Fitting a nanobody to the strands of a DUF3889 domain protein

A surface built from β-strands poses a mixed chemical problem. At this site on a DUF3889 domain-containing protein from Bacillaceae, hydrophobic side chains lie among glutamines, histidines and lysines. A binder has to cover the greasy groups while offering hydrogen bonds to any polar groups that it shields from water.

Target sequence: MKKWWISLFASLVIIYGWNLEKVSFSSYSAQAAKTPDFTAAAKKEAVKVYPLSQVIMAKQIFEQTKKDQSLKQYHLTLAEGQRTIQVIVVIHYKTGTKKVHSVQVHEMK

Starting nanobody sequence: DVQLQASGGGSVQAGGSLRLSCVASQNISSFFFMGWYRQVPGSQRERVALILGSIIDYAGSVEGRFTISRDNAKNSIYLQMNNLKPEDSAVYYCRAYRNEDYWGQGTQVTVSS

Modelled complex:
């Protein structure tokens, strides 16, 4: 549906060996980060809950800004041995800052 | 394609109750989670309640007054809203998530004081 990524992402280079419909790269156009990016925090907290796992995908799937307290939701996929674990990480933080108040990690089934 | 149909909105006086329903066109057990969000014109959509298997998560402003539930046989989730307040007035949207978001069209809830 939305294909933003392109990205210079983590990846890449597949080459597309000119697969020709290519891309591109990763990158990151972060401007505007009007609200903080908590992807690294989400990854760190998920690995605390699943210490034998490795994060193989992370993306923000929701954000909500209020006067004093804001929230972001992240979908992470973790690899643990031969299985994958889908989790949602919910981060509450002080609006206008990077100060995290709480982080919740829930397995999605 | 996933279709979500929300219904049950309406006008009610403060202190009243409403029950919202959201029917999915696919088996709801296939989604990672479903939930209710709401939006007042000019504001961002805000989380109201999520249901993820047996785990339920409420926004603090509705905890104790709203109850989310699921009926797999009817491919539906519900939001029972009790003790409604004027600040609960909004368009309520159903959400289902399975690697990609699906949103219903919304149903209007209006609580008059």
């Amino acid at each position: 549906m939305k294909k933003w990524w392109i990205s210079l992402f983590a990846s890449l280079v597949i080459i597309y060996g000119w697969n020709l419909e290519k891309v591109s790269f990763s990158s990151y156009s972060a401007q505007a980060a009007k609200t903080p990016d908590f992807t690294a925090a989400a990854k760190k907290e998920a690995v605390k809950v699943y210490p034998l796992s490795q994060v193989i995908m992370a993306k923000q799937i929701f954000e909500q800004t209020k006067k004093d307290q804001s929230l972001k939701q992240y979908h992470l996929t973790l690899a643990e041995g031969q299985r994958t674990i889908q989790v949602i990480v919910v981060i509450h933080y002080k609006t206008g800052t990077k100060k995290v108040h709480s982080v919740q990690v829930h397995e999605m089934k | 394609d996933v279709q979500l149909q929300a219904s049950g909105g309406g006008s009610v006086q403060a202190g009243g109750s409403l029950r919202l329903s959201c029917v999915a066109s696919q088996n709801i057990s296939s989604f990672f989670f479903m939930g209710w969000y709401r939006q007042v014109p000019g504001s961002q959509r805000e989380r109201v309640a999520l249901i993820l298997g047996s785990i339920i998560d409420y926004a603090g402003s509705v905890e104790g007054r709203f109850t989310i539930s699921r009926d797999n046989a009817k491919n539906s989730i519900y939001l029972q809203m009790n003790n409604l307040k004027p600040e609960d007035s909004a368009v309520y949207y159903c959400r289902a998530y399975r690697n990609e978001d699906y949103w219903g069209q919304g149903t209007q809830v209006t609580v008059s004081s």

All structures and binding outcomes described here were computed by a prediction model, not measured. Numbering runs sequentially along each chain and follows no antibody scheme. Target residues are labelled as such, and all others belong to the nanobody's framework or its binding loops, CDR1 to CDR3. At each step, a script made substitutions in the working design, the best sequence up to that point.

Step 1. F32→S/F33→Y/N99→Q altered CDR1 and CDR3. F32 had rested against target H75, Q86 and M108, F33 against target I61, I88 and M108, and the backbone of N99 had hydrogen-bonded to target K59. In a word, predicted binding was worse, and by a wide margin. The model could not place the variant reliably. Loss of hydrophobic cover in CDR1 was a plausible cause, although no substitution was tested alone.

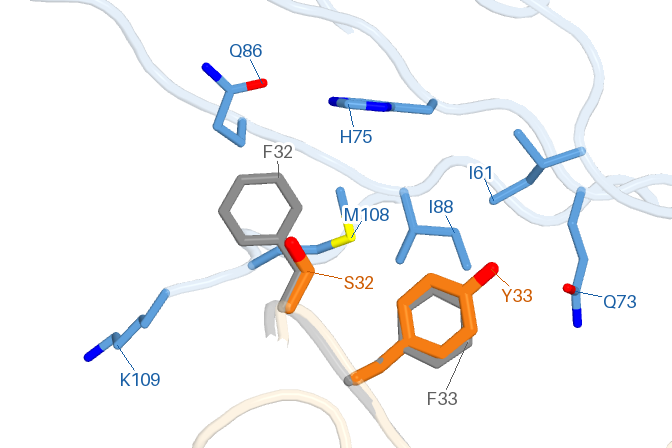
F33→Y/F32→S on the earlier pose near target I61, H75 and M108, with old side chains gray, new ones orange and target residues blue. The close-ups each come from a single predicted structure, whose polar contacts are dashed; the discussion ignores those that don't recur across predictions.

Step 2. F32→L/Y97→K/D101→T again replaced the ring lying on target H75, Q86 and M108. In CDR3, Y97 had packed against target I61 and H75 and hydrogen-bonded to the latter, while D101 had only grazed target I61. The mutant was expected to bind far less avidly than the working design. No dependable pose emerged, perhaps because leucine and lysine could not replace flat aromatic surfaces.

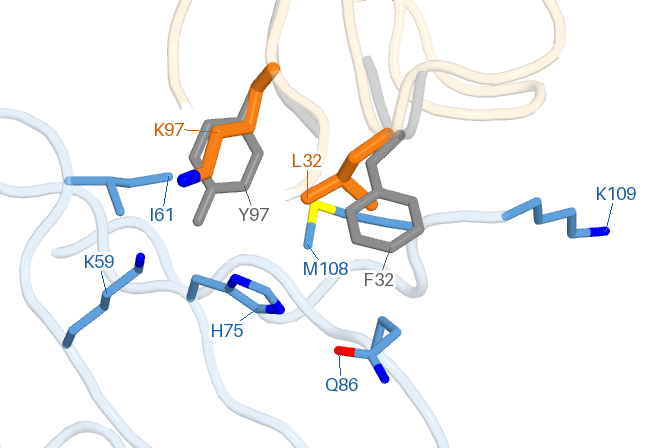
F32→L/Y97→K on the earlier pose, near target I61, H75 and M108.

Step 3. N99→Y changed a CDR3 residue that had met target K59 through its backbone. The computed consequence was that binding improved, and the variant became the working design. Y99 kept the backbone bond, lay against target H75 and hydrogen-bonded to target Q86. The pose also shifted, bringing I55 onto target H106, so the gain may have owed as much to repositioning as to the ring itself.

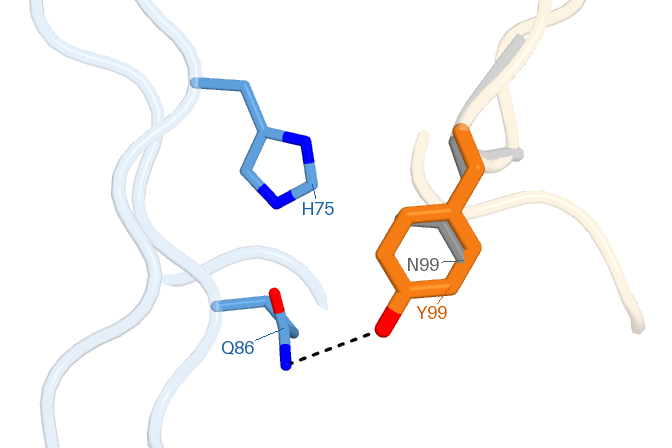
N99→Y beside target H75 and Q86.

Step 4. F31→Y/F32→L/D101→Y combined a change to the CDR1 ring on target H75, Q86 and M108 with changes at the margins, where F31 had brushed target K109 and D101 target I61. With these substitutions, the binder was predicted to grip far worse. Its placement became uncertain. F32→L had also featured in step 2, but so had a change at D101, leaving the blame unassigned.

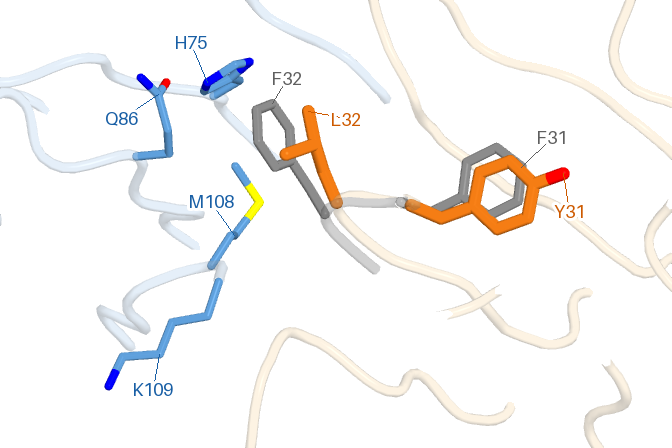
F32→L/F31→Y on the earlier pose, near target H75, M108 and K109.

Step 5. L50→F/R95→Y/Y99→R spanned CDR2 and CDR3. L50 had lightly touched target Q73 and I88, R95 had hydrogen-bonded to target Q73 and the backbone of target I61, and Y99 had contacted target K59, H75 and Q86. As a result of the substitutions, much predicted affinity was lost. No convincing complex formed in the model, possibly because tyrosine could not reproduce the bridging hydrogen bonds of R95.

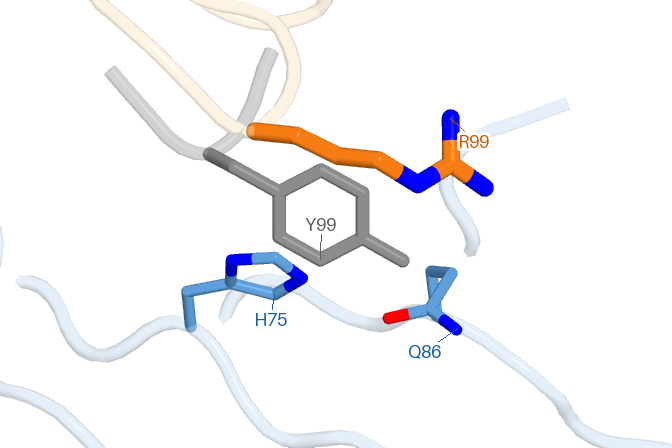
Y99→R beside target H75 and Q86.

Step 6. L50→D/L52→Y/E100→G replaced the CDR2 leucines, of which L50 had skimmed target Q73 and I88 and L52 had leaned on target M108. E100 in CDR3 had made no lasting contact. The variant gave a large predicted affinity gain and became the working design. D50 and Y52 each hydrogen-bonded to target Q73, and the new ring covered target I88, H106 and M108. G100 stayed clear of the target, and I55 left target H106. The CDR2 pair probably suited this patch by satisfying an amide while covering its less polar neighbours, although this step did not separate the contributions.

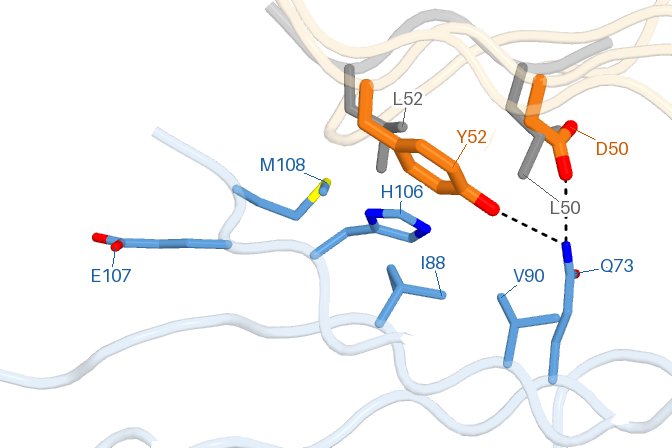
L52→Y/L50→D among target Q73, I88, H106 and M108.

Step 7. Y52→R exchanged the CDR2 tyrosine that had bonded to target Q73 and covered target I88, H106 and M108. The prediction could be summed up briefly as much worse. The model found no trustworthy pose, suggesting that a flexible, charged side chain was a poor replacement for a ring on this largely hydrophobic patch.

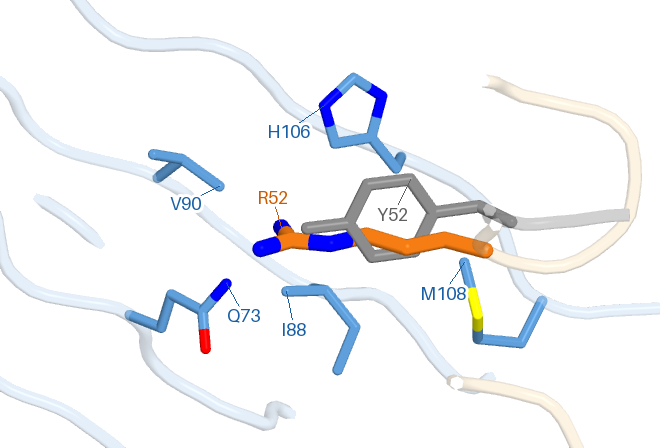
Y52→R on the earlier pose, near target Q73, I88 and H106.

Step 8. D50→Y/Y52→F/Y99→I changed both CDR2 partners of target Q73, along with the CDR3 ring that had met target H75 and Q86. This mutant was expected to bind much less avidly than the working design. It adopted a different pose, with F52 on target H75, Q86, I88 and M108, I99 on target F62, and Y50 just reaching target Q86, M108 and K109. Losing the CDR2 bonds to target Q73 may have let the binder slip out of register.

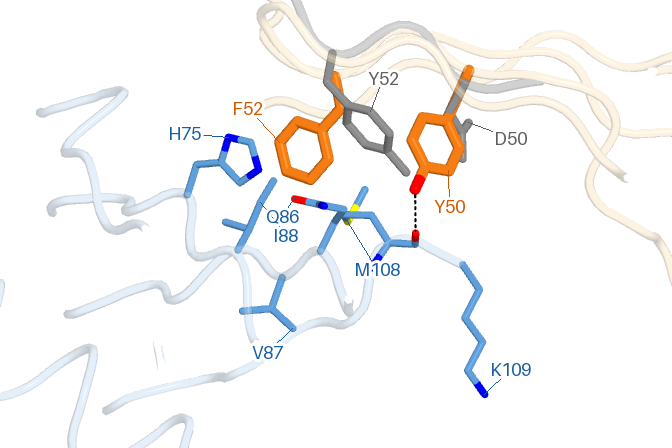
Y52→F/D50→Y near target H75, Q86, I88 and M108, with the old binder laid onto the new pose.

Step 9. Y99→D put a small acid in place of the CDR3 ring that had rested on target H75 and bonded to target Q86. The modelled consequence was that binding held at about the same level, and the working design kept Y99. D99 made no persistent contact, so the tyrosine's interactions appeared dispensable, at least after the changes of step 6.

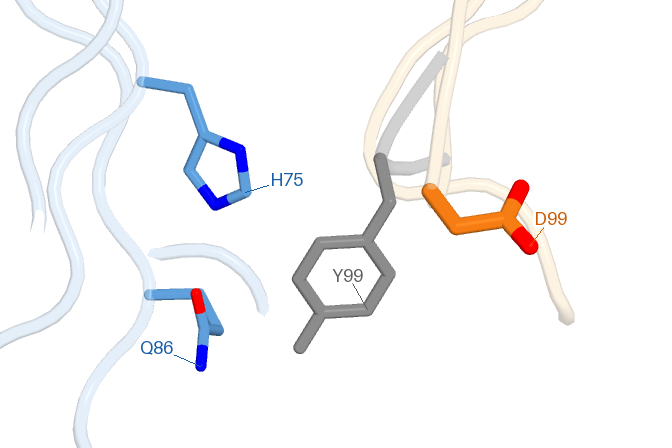
Y99→D beside target H75 and Q86.

Step 10. F33→L/Y52→V/D57→N altered CDR1 and CDR2. F33 had covered target I61 and I88, Y52 had engaged target Q73, I88, H106 and M108, and D57 had grazed target V90, Q104 and H106. With these changes, the binder's predicted grip was far weaker. Yet V52 still reached target I88, H106 and M108, N57 hydrogen-bonded to target H106, and W103 met target F62. L33 only brushed target Q73 and M108, so the new contacts probably failed to make up for the lost rings.

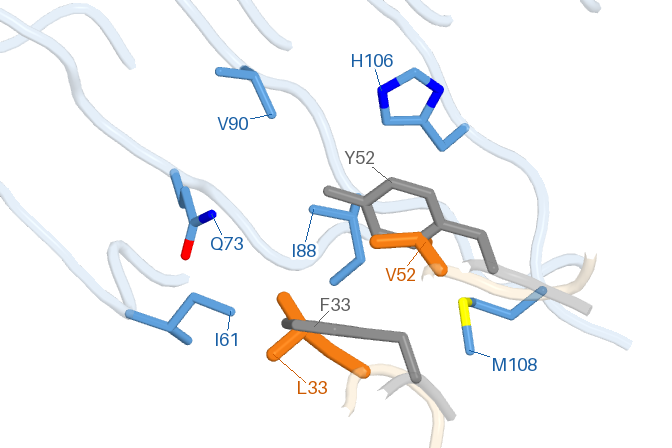
Y52→V/F33→L among target I61, I88, H106 and M108.

Step 11. S54→G/I56→K/Y99→D changed two CDR2 residues that had no stable contact with the target, and again removed the ring on target H75 and Q86. As a result, predicted affinity was gained, and the variant became the working design. G54 and K56 remained out of contact, and D99 scarcely reached target K59. The backbone of S29 gained a hydrogen bond to target K109, while Y52 lost its bond to target Q73 and its packing on target M108. These contacts did not readily explain the gain. Since Y99→D alone had been neutral, an indirect effect of the CDR2 changes seemed likely.

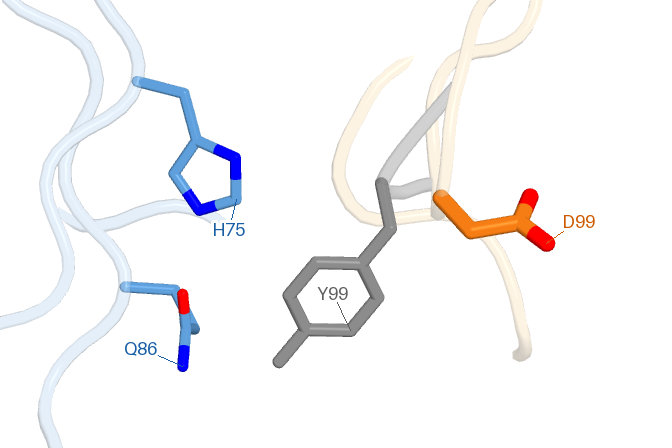
Y99→D shown with target H75 and Q86.

Step 12. D50→L restored the original CDR2 leucine in place of the aspartate bonded to target Q73. The variant showed a large predicted affinity loss. L50 made only glancing contact with target Q73 and I88, and the bond from S29 to target K109 disappeared. This single substitution isolated the value of D50, most likely because a carboxylate can accept a hydrogen bond from glutamine and a hydrocarbon of similar size cannot.

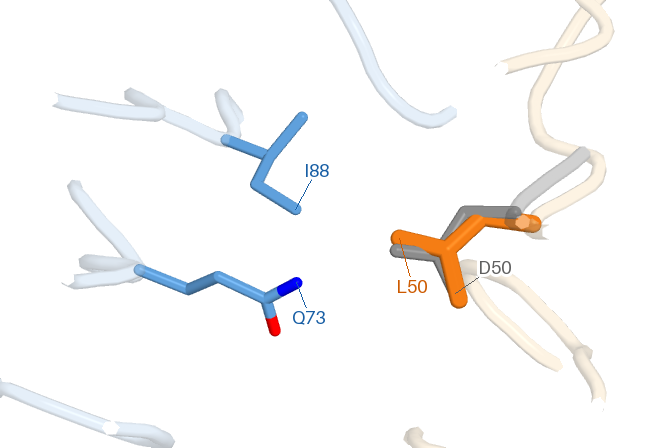
D50→L beside target Q73 and I88.

Step 13. F33→L/G53→L/Y97→D involved every CDR. F33 had covered target I61, I88 and M108, G53 had just touched target K109, and Y97 had engaged target I61 and H75. In short, the predicted outcome was far worse. The variant had no well-defined placement. Stripping both rings from target I61 was a likely cause, though replacing glycine might also have strained CDR2.

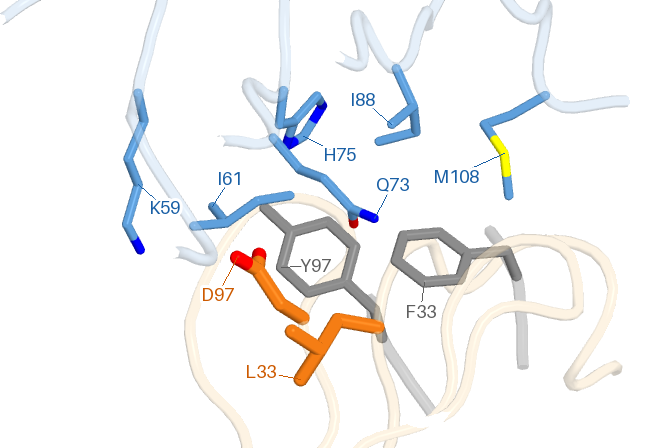
Y97→D/F33→L among target I61, H75, I88 and M108.

Step 14. Y52→S kept a hydroxyl in CDR2 but removed the ring that had lain on target I88 and H106. The mutant was expected to bind far less avidly than the working design. S52 hydrogen-bonded to the backbone of target K109, while S29 lost its bond and F32 its packing with that residue. Together with step 7, this suggested that position 52 served mainly through its broad packing surface.

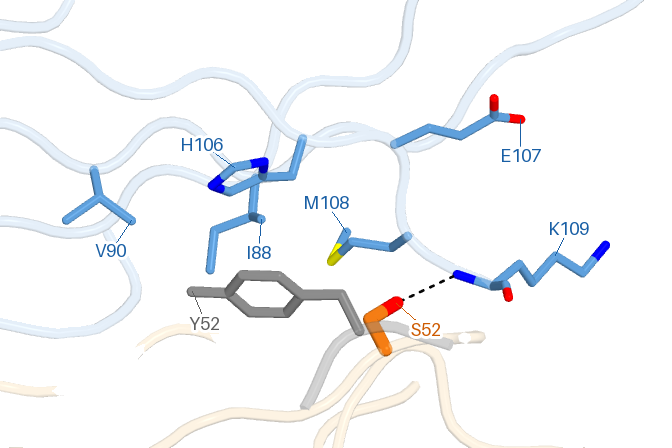
Y52→S among target I88, H106, M108 and K109.

Step 15. D50→S/Y52→F/D101→N altered the CDR2 partner of target Q73, the ring on target I88 and H106, and the CDR3 acid at the edge of target I61. The computed consequence was that binding worsened sharply. No reliable pose remained. Removing the carboxylates could have been enough, so the step did not establish whether phenylalanine alone would serve at position 52.

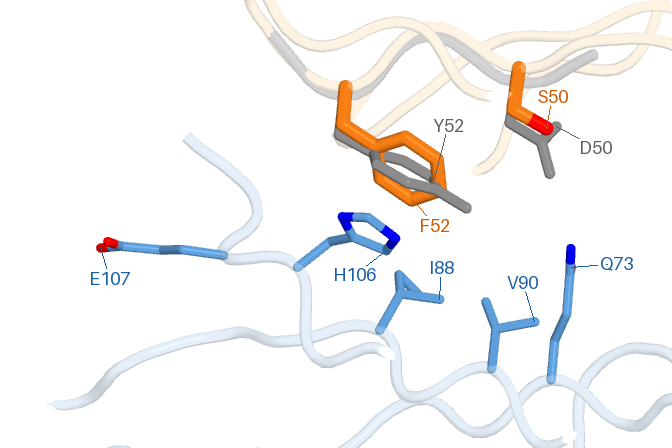
Y52→F/D50→S among target Q73, I88 and H106.

Step 16. F32→L/D57→V/Y97→H changed a residue in each loop. F32 had packed against target H75, Q86, M108 and K109, with a main-chain hydrogen bond to the last. D57 had skimmed target V90, Q104 and H106, and Y97 had engaged target I61 and H75. With these substitutions, the binder was modelled as gripping far worse. H97 preserved the tyrosine's contacts and V57 stayed peripheral, but L32 lost hold of target K109. Target M108 also lost contact with F33 and gained it with Y52. Poorer CDR1 packing was a reasonable, if unproven, explanation.

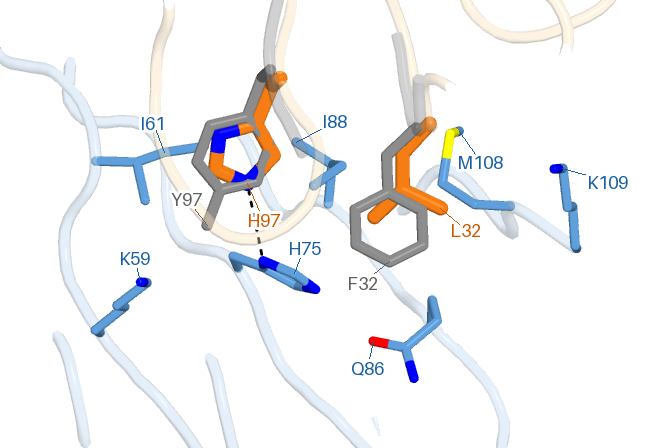
F32→L/Y97→H among target I61, H75, M108 and K109.

Step 17. D101→V replaced a CDR3 acid that had made only faint contact with target I61. As a result, a great deal of predicted affinity was lost. The model could no longer settle on a pose, which so slight a contact did not explain. The aspartate may have helped to maintain the shape of CDR3.

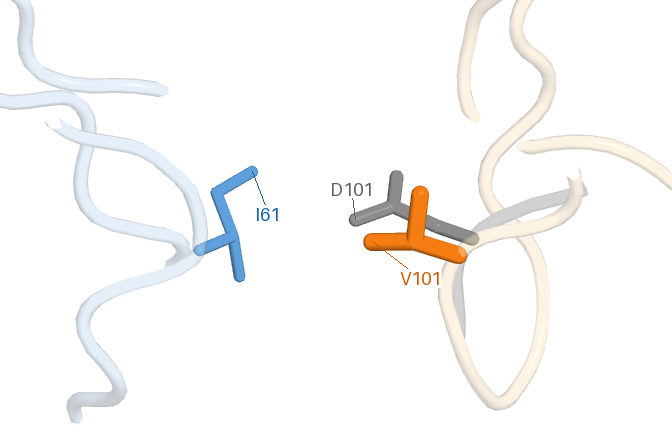
D101→V beside target I61.

Step 18. F31→I/I55→V/Y97→R again touched all the loops. F31 had grazed target K109, I55 had returned to target H106, and Y97 had lain on target I61 and H75, bonding to the histidine. The variant gave a large predicted affinity loss, with no credible pose. As in step 2, a long cation at position 97 may have fitted poorly, although the accompanying substitutions could have contributed.

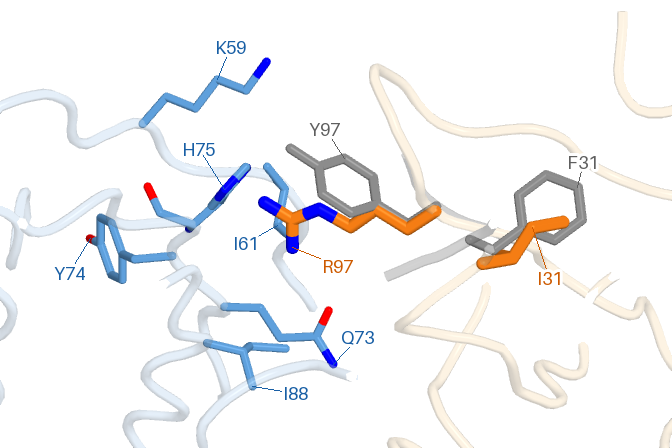
Y97→R/F31→I on the earlier pose, near target K59, I61 and H75.

The best design was the one from step 11, which differed from the start by L50→D/L52→Y/S54→G/I56→K/N99→D/E100→G. It was predicted to bind far better than the starting nanobody, and its interface was modelled with confidence.

Final sequence: DVQLQASGGGSVQAGGSLRLSCVASQNISSFFFMGWYRQVPGSQRERVADIYGGIKDYAGSVEGRFTISRDNAKNSIYLQMNNLKPEDSAVYYCRAYRDGDYWGQGTQVTVSS

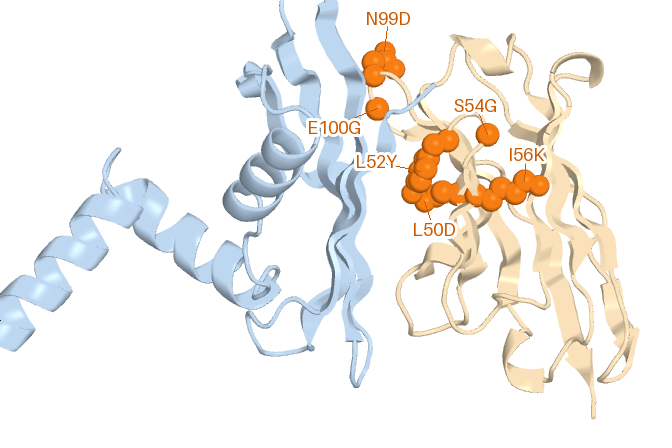
The final complex, with the target pale blue, the binder pale orange and side chains that differ from the start as orange spheres.

The predictions favored aromatic cover across the strands: F32 on target H75, Q86, M108 and K109, F33 on target I61, I88 and M108, Y52 on target I88 and H106, and Y97 on target I61 and H75. The evidence was firmest for Y52, since the other rings were changed only in combinations. Among these rings, target Q73 called for hydrogen-bonding partners, supplied by D50, R95 and Y37. Framework residues Y37, Q44, E46 and R47 extended the interface along target F62 to K66, including a salt bridge from E46 to target K66, but were never varied.

The predictions also favored keeping aspartate at position 101 despite its minimal contact, whereas position 99 accepted either tyrosine or aspartate. They argued against a hydrophobic residue at 50, a small or positively charged one at 52, and combinations that shrank the CDR1 rings or put a charge at 97.